Nanobody substitutions against the bacterial addiction module toxin RelE

Target, RelE: MSYQVEIAPAAVRQIKKLTPDIQQQVVQRLEELALEPRPDGVVKLSGSNSLYRVRLGAYRIIYQIQDNLLLVTVVKVGHRRDVYR

Starting nanobody, numbered sequentially along the chain: EVQLVESGGGVVQPGGSLRLSCAASGFDDIVLMSYWYRQAAGIERELIASITFSDRTRYADSVKGRFTISRDNSENTMYLQMNSLRAEDTGLYYCVKSTSIPLWFNNDTPYDHWGQGTLVTVSS

The two are predicted to dock like this:
Amino acid sequence: MSYQVEIAPAAVRQIKKLTPDIQQQVVQRLEELALEPRPDGVVKLSGSNSLYRVRLGAYRIIYQIQDNLLLVTVVKVGHRRDVYR
Amino acid sequence: EVQLVESGGGVVQPGGSLRLSCAASGFDDIVLMSYWYRQAAGIERELIASITFSDRTRYADSVKGRFTISRDNSENTMYLQMNSLRAEDTGLYYCVKSTSIPLWFNNDTPYDHWGQGTLVTVSS
Repeated sequence: MSYQVEIAPAAVRQIKKLTPDIQQQVVQRLEELALEPRPDGVVKLSGSNSLYRVRLGAYRIIYQIQDNLLLVTVVKVGHRRDVYR
Repeated sequence: EVQLVESGGGVVQPGGSLRLSCAASGFDDIVLMSYWYRQAAGIERELIASITFSDRTRYADSVKGRFTISRDNSENTMYLQMNSLRAEDTGLYYCVKSTSIPLWFNNDTPYDHWGQGTLVTVSS
């Protein structure tokens, strides 16, 4: 089932700080989330009904899934040491 | 403000080639999808090619093998190389860029931005 993917303004700024190679890998991962928003290795974040995390090497992508809207919203992207700050 | 400016259109004989360019400026977001549409007089707009940020491409059957979409590393300019042009390729060619990955093709959303078009005429 296909989902719409959008990127929240804060996540846009975070992605733009990454090297071009990592930006391309991040967006490729987002294209995959449009096809399957809960891939193998996804973690549902505690304390939220709708937040999820996937890995991209040392980086993490945190996103919201709204199944009733078929919508994925990327809320944070960053290195694992920094992404929760 | 977002601006998309197409260029490279013109008059060409059948079998000829043209290269269209789309210069983009003013985006504060990440462009996730880019498209070329065309419209002949009296016909609905046709999606002819798309390219993702990761350079994954798709083509309409009507242009497959003849047209190539690409973009440069700067992400500010997108191209359409059109080879083996035919009379039926005549039309107004639009650059479209979106800051979302759409659930279905709907190009009248806040995520979608359109250029003004560049005219391609293929005539003998």

All structures and binding effects here are model predictions, so experiments might show something different.

1. The first step changes binder Trp104 to Asp in CDR3, where the tryptophan has no lasting contact with the target. With this substitution, the binder is expected to bind about as tightly as before. The aspartate finds no steady partner either, which probably explains why such different side chains serve equally well. The starting design remains the template, the best design so far on which each step builds.

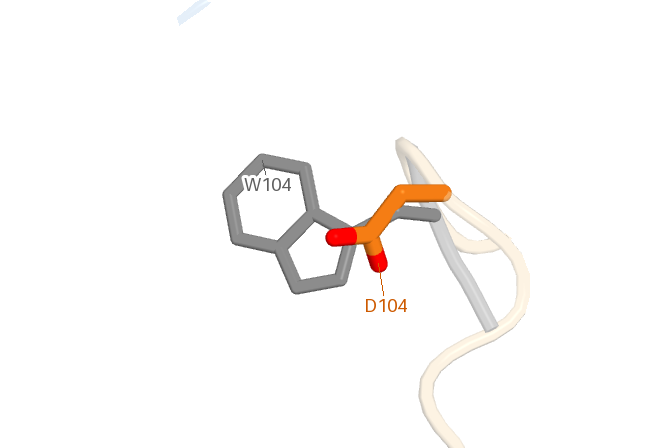
Trp104 to Asp, with the old side chain gray and the new one orange; target residues, blue in close-ups, are too distant to appear. Throughout, dashed lines are the polar contacts of just the one model drawn; the text counts only contacts that most of the models share.

2. Binder Ser54 to Thr alters a CDR2 residue that rests against target Gln28 and hydrogen bonds to Glu31. The variant is dropped, as it is predicted to bind far worse. The binder shifts: Thr54 meets target Gln23, binder Asp28 loses its backbone hydrogen bond to target Lys16, and binder Ile30 leaves target Ile7 and Ile15 for Pro9. The added methyl group may be hard to fit among this template's neighboring side chains.

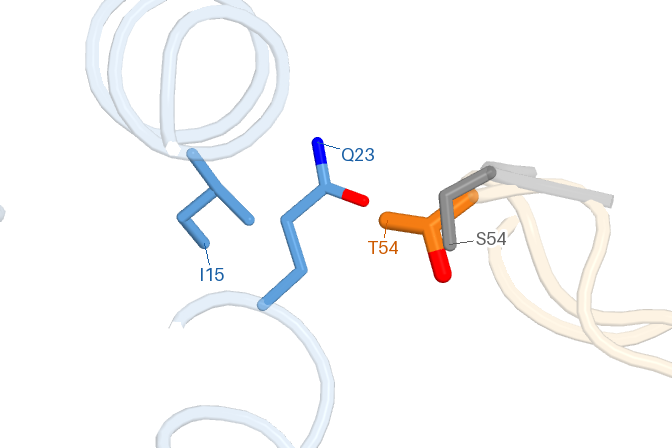
Ser54 to Thr, with the binders superimposed, near target Ile15 and Gln23.

3. Binder Ser54 to Arg replaces the same serine beside target Gln28 and Glu31. Carrying it, the binder forms a predicted interaction that roughly matches the template's, and the serine stays. Arg54 makes a salt bridge with target Glu31, hydrogen bonds to Gln28 and lies along Val27 and Gln28. The cost of ordering a long side chain, or a lost contact between binder Ile30 and target Ile7, may offset these gains.

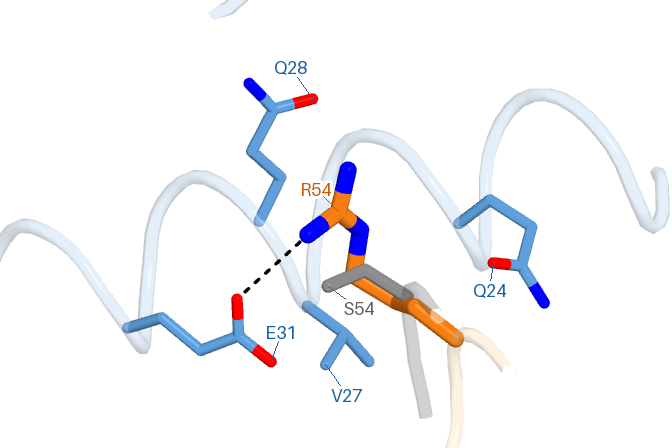
Ser54 to Arg, with target Gln24, Val27, Gln28 and Glu31.

4. Binder Leu103 to Glu changes a CDR3 residue nestled against target Tyr3, Gln4 and Leu70. With glutamate here, the binder is expected to bind much less tightly. It can no longer be placed reliably on the target. A likely reason is that this largely nonpolar patch offers a carboxylate little in return for shedding its water.

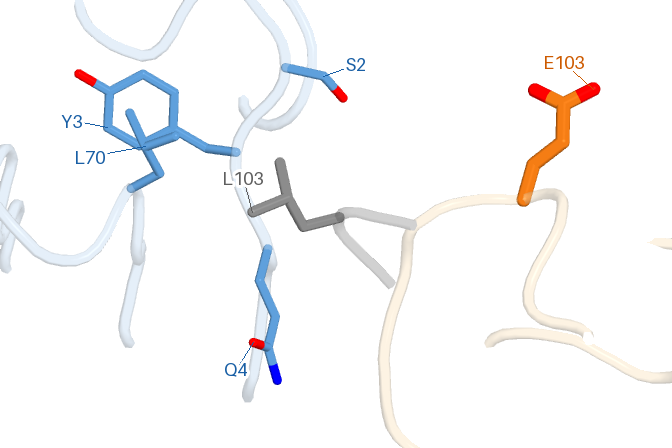
Leu103 to Glu, overlaid beside target Ser2, Tyr3, Gln4 and Leu70.

5. Binder Phe53 to Trp enlarges a CDR2 ring that lies on target Gln24 and Val27. The variant is predicted to bind worse and is set aside. Tryptophan keeps both contacts and also reaches target Gln23, so the contacts alone do not explain the decline. The larger ring may sit less comfortably on the helix.

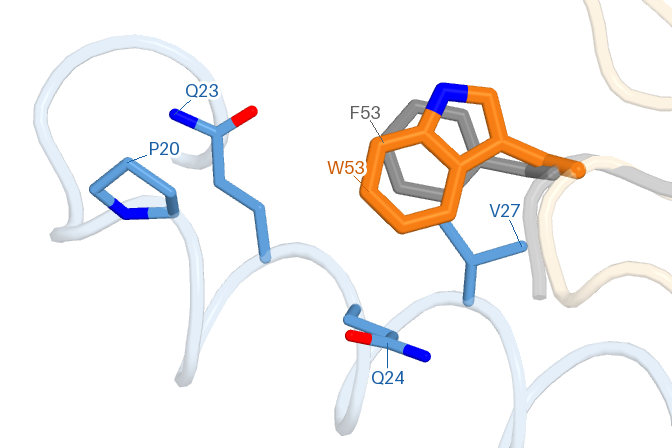
Phe53 to Trp, with target Pro20, Gln23, Gln24 and Val27.

6. Binder Thr52 to Glu replaces a CDR2 residue that touches target Glu31 and hydrogen bonds to it. Carrying this substitution, the binder forms a modelled interaction far weaker than the template's. No dependable bound arrangement emerges. Exchanging a hydroxyl for a carboxylate probably removes the hydrogen bond and brings two negative charges together.

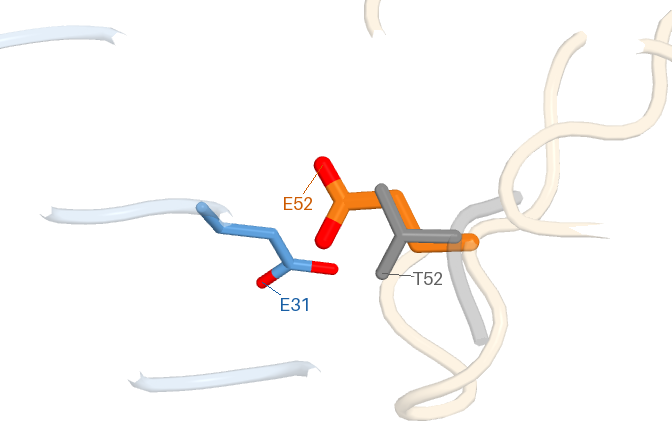
Thr52 to Glu, with target Glu31.

7. This step combines binder Phe27 to Met and Asp29 to Ser in CDR1 with Thr52 to Val. Phe27 grazes target Lys16, Asp29 brushes target Ile7, Val12 and Lys16, and Thr52 hydrogen bonds to target Glu31. With all three, the binder is expected to bind much less tightly. Its position on the target becomes uncertain. Valine's lack of a hydroxyl is a plausible cause, but the CDR1 substitutions may contribute.

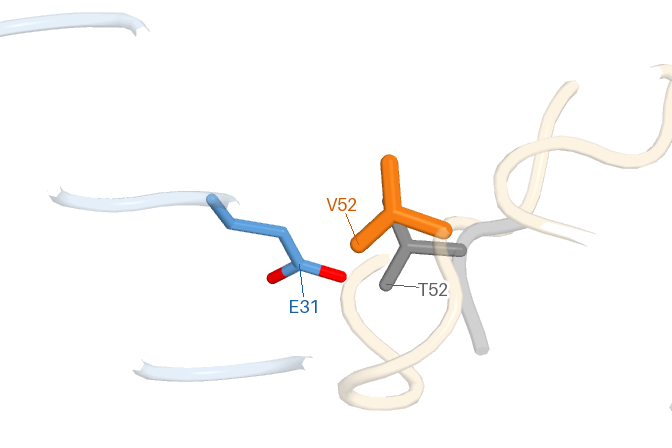
Thr52 to Val, overlaid beside target Glu31.

8. Binder Thr52 to Val now comes with Phe53 to Thr and, in CDR3, Tyr111 to Arg. On the target, the threonine hydrogen bonds to Glu31, the phenylalanine covers Gln24 and Val27, and the tyrosine touches and hydrogen bonds to Glu6. The variant is dropped, with far worse predicted binding. Val52 still touches target Glu31 but cannot offer it a hydroxyl. Thr53 keeps target Val27, loses Gln24 and adds a backbone hydrogen bond to Glu31, while Arg111 forms a salt bridge with target Glu6. The missing hydroxyl and aromatic surfaces may outweigh the new bonds, though their effects cannot be separated.

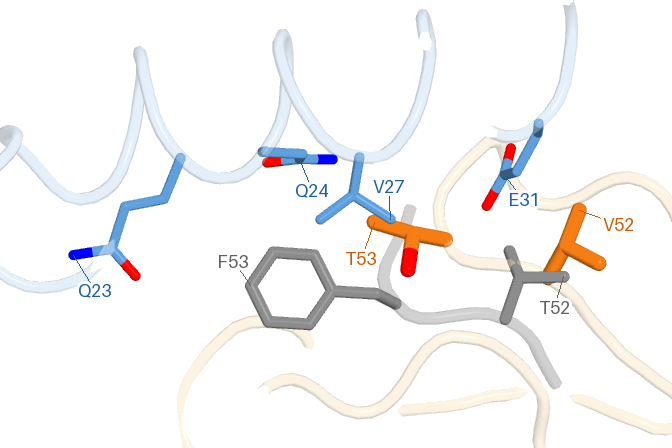
Phe53 to Thr and Thr52 to Val, with target Gln23, Gln24, Val27 and Glu31.

9. Binder Ser100 to Val changes a CDR3 residue that only skims target Gln4 and Val5. Carrying valine, the binder forms a predicted interaction stronger than the template's, and this variant becomes the new template. Val100 settles against target Glu6, while binder Tyr111 gives up its packing there. Valine's branched side chain favors an extended backbone and adds nonpolar surface, both of which may suit a position alongside the target's strand.

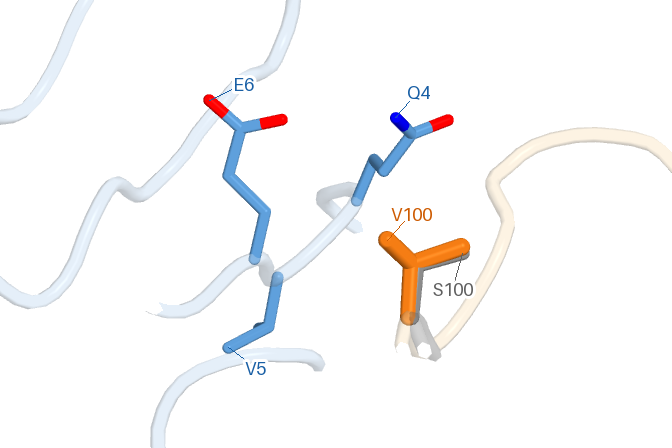
Ser100 to Val, with target Gln4, Val5 and Glu6.

10. Binder Asp29 to Gly removes a CDR1 side chain at a position in faint contact with target Val12 and Lys16. With glycine, the binder is expected to bind more tightly, so the substitution joins Val100 in the template. The contacts remain just as faint and do not explain the gain. Glycine may relieve crowding or let the loop adopt a more favorable shape.

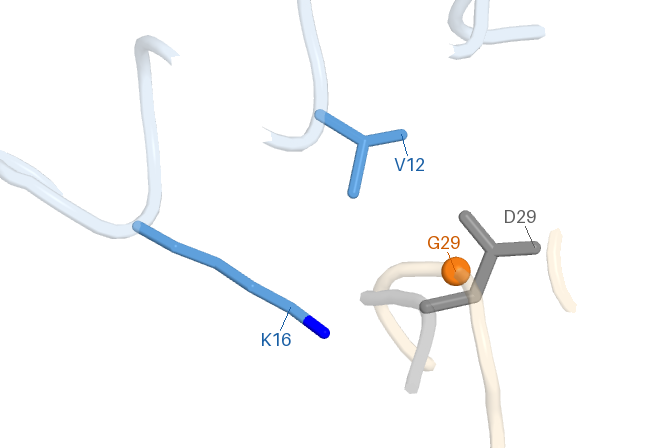
Asp29 to Gly, with target Val12 and Lys16.

11. Binder Pro102 to Tyr alters a CDR3 residue that scarcely reaches target Gln4. The variant is computed to bind worse and is not kept. Tyr102 leans on target Gln4, but neighboring binder Leu103 moves from target Tyr3 and Leu70 to Ala34 and Leu35. Proline may matter mainly for shaping the loop and positioning that leucine.

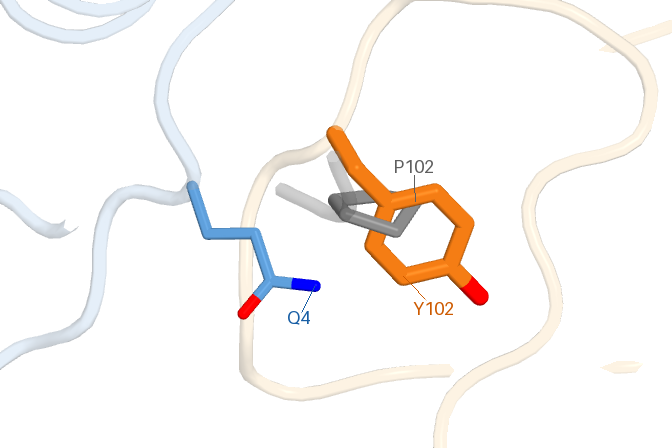
Pro102 to Tyr, with target Gln4.

12. Binder Thr52 to Lys, Ser54 to Phe and Val100 to Leu are made together. The threonine and serine both hydrogen bond to target Glu31, and the valine rests on target Gln4 and Glu6. Carrying the three, the binder forms a predicted interaction far weaker than the template's. No trustworthy placement is found. Replacing both small hydroxyl residues with bulky ones may crowd the helix despite lysine's complementary charge, although the leucine could share responsibility.

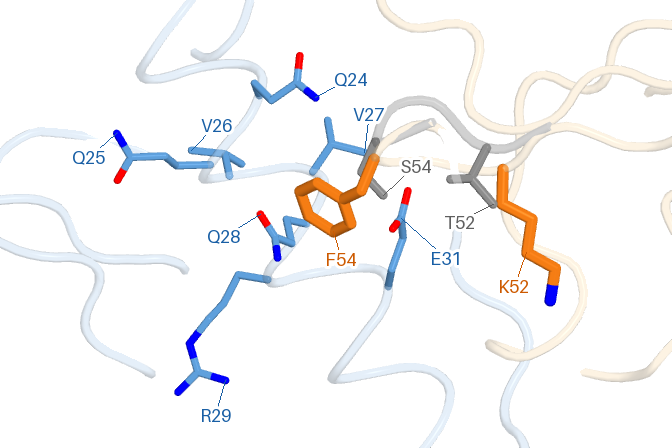
Ser54 to Phe and Thr52 to Lys, overlaid beside target Gln24 through Arg29 and Glu31.

13. Binder Ile101 to Gln replaces a CDR3 residue whose backbone hydrogen bonds to that of target Val5 and whose side chain contacts target Val5 and Glu31. With glutamine, the binder is expected to bind far less tightly. The complex has no well-defined arrangement. A flexible, polar side chain is probably a poor replacement for compact hydrophobic packing where the target's strand meets its helix.

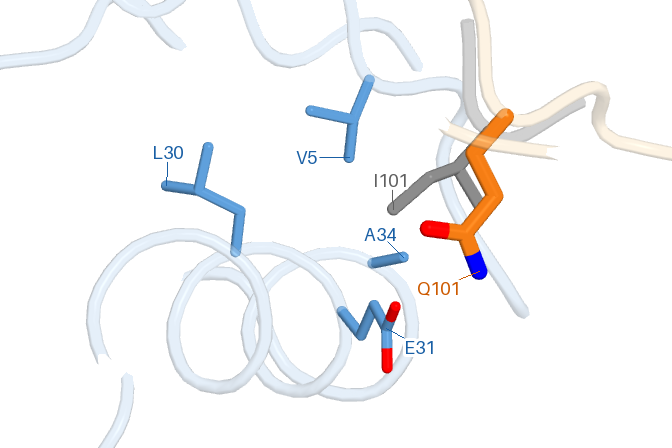
Ile101 to Gln, with target Val5, Leu30, Glu31 and Ala34.

14. Binder Gly29 to Trp puts a large ring at the CDR1 position that brushes target Val12 and Lys16. The variant is dropped, being predicted to bind far worse. Trp29 makes only the same glancing contacts, while binder Ile30 gains target Lys16 and binder Val100 loses target Gln4. These small changes hardly account for the size of the loss, but the loop may work best with glycine's small size and backbone freedom.

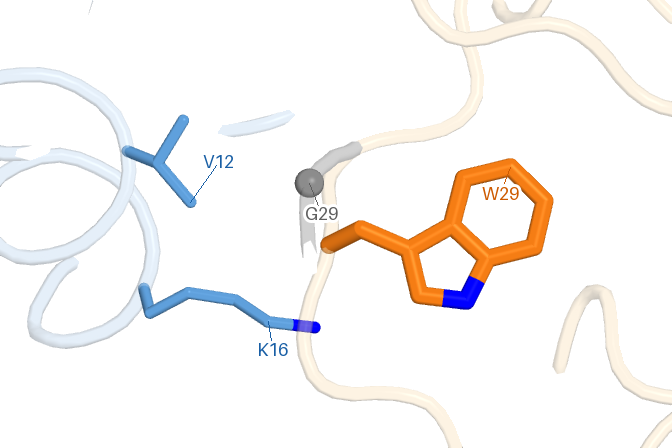
Gly29 to Trp, with target Val12 and Lys16.

15. Binder Ile101 to Tyr returns to the residue that pairs with the backbone of target Val5 and lies against Val5 and Glu31. Carrying tyrosine, the binder forms a modelled interaction weaker than the template's. Tyr101 retains those contacts and adds a hydrogen bond to target Glu31, but binder Leu32 loses touch with target Val27. The ring seems to supply packing that glutamine cannot, while its bulk may disturb the fit nearby.

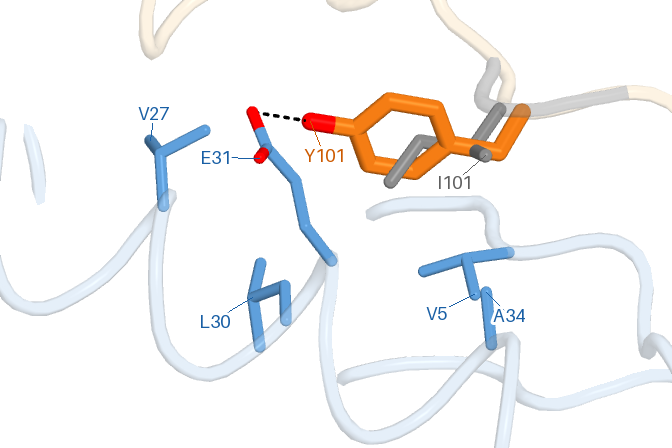
Ile101 to Tyr, with target Val5, Val27, Leu30, Glu31 and Ala34.

16. Binder Ile30 to Asp changes a CDR1 residue seated among target Ile7, Val12 and Ile15. With aspartate, the binder is expected to bind much less tightly. No convincing bound structure results. The substitution probably both removes hydrophobic packing and presents a charge to side chains that cannot stabilize it.

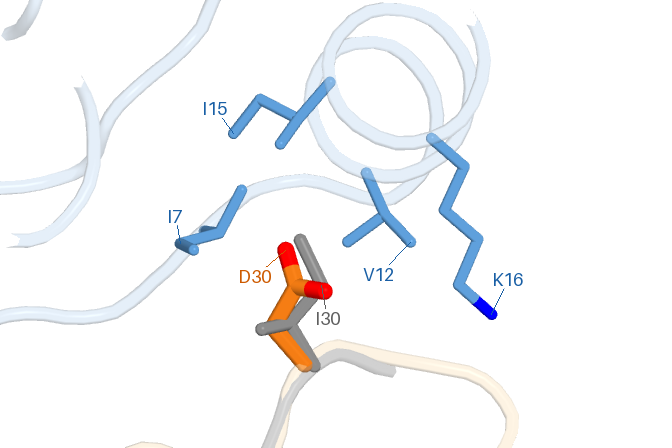
Ile30 to Asp, overlaid beside target Ile7, Val12, Ile15 and Lys16.

17. Binder Thr52 to Ser and Ser54 to Thr come with Asn107 to Leu. The two CDR2 residues hydrogen bond to target Glu31, while Asn107 in CDR3 has no persistent target contact. The variant is a keeper, predicted to bind better. Ser52 and Thr54 both hydrogen bond to target Glu31, and Thr54 also fits against target Val27, Gln28 and Glu31. Binder Phe53 gains a backbone hydrogen bond to target Gln24, and binder Leu107 finds no steady partner. Since Ser54 to Thr alone fares badly in step 2, the smaller Ser52 may make room for it. However, the template has changed since then, and none of the three substitutions can be credited individually.

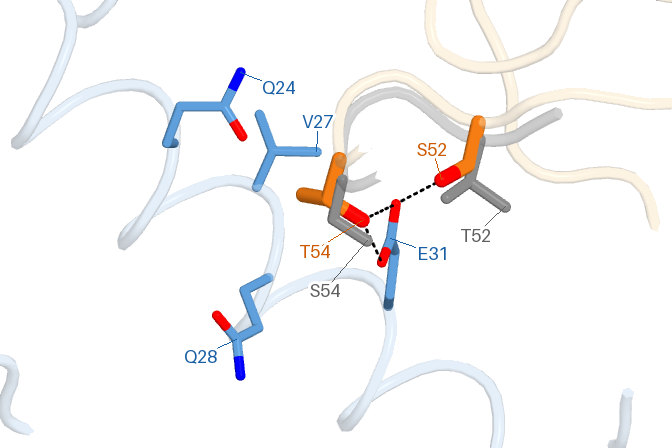
Ser54 to Thr and Thr52 to Ser, with target Gln24, Val27, Gln28 and Glu31.

The best design overall comes from step 17 and carries Asp29 to Gly, Thr52 to Ser, Ser54 to Thr, Ser100 to Val and Asn107 to Leu. It is predicted to bind far better than the starting nanobody, and its interface is modelled with confidence.

Final nanobody: EVQLVESGGGVVQPGGSLRLSCAASGFDGIVLMSYWYRQAAGIERELIASISFTDRTRYADSVKGRFTISRDNSENTMYLQMNSLRAEDTGLYYCVKSTVIPLWFNLDTPYDHWGQGTLVTVSS

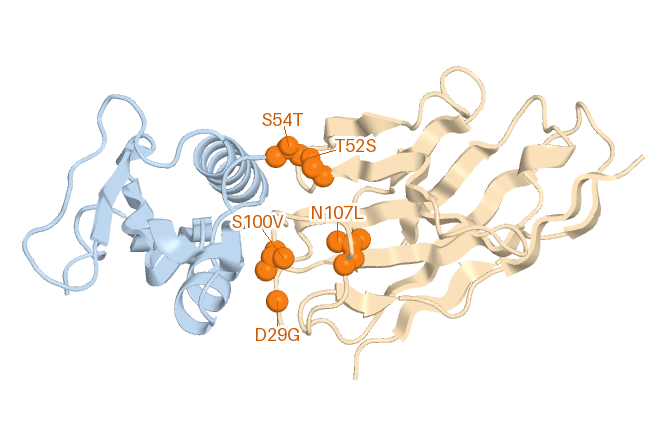
The whole final complex, with the target pale blue, the binder pale orange and the side chains that differ from the start as orange spheres.

Along the target's first strand, the predictions favor compact hydrophobic side chains in CDR3. Binder Val100 covers target Gln4 and Glu6, binder Ile101 pairs with the backbone of target Val5 and reaches Glu31 and Ala34, and binder Leu103 meets target Ser2, Gln4 and Leu70. Proline is preferred to tyrosine at binder position 102, and binder Tyr111 supplies a hydrogen bond to target Glu6.

In CDR1, they favor glycine at position 29 beside a hydrophobic Ile30, which sits on target Val12 and Ile15. Binder Asp28 makes a backbone hydrogen bond to target Lys16, and binder Leu32 spans target Ile7 and Val27, though neither is tested by substitution. In CDR2, they favor small hydroxyl residues around target Glu31, with binder Ser52 and Thr54 as a pair and Phe53 lying on the helix. Binder Arg56, also untested, adds a salt bridge to that glutamate.

The predictions argue against acidic residues at binder positions 30, 52 and 103, glutamine or tyrosine at 101, and tryptophan at 29 or 53. Every variant lacking a hydroxyl at 52 is predicted to bind far worse. Overall, they favor preserving a close hydrophobic fit and the hydroxyl bonds to target Glu31 over adding a hydrogen bond or salt bridge with a larger side chain.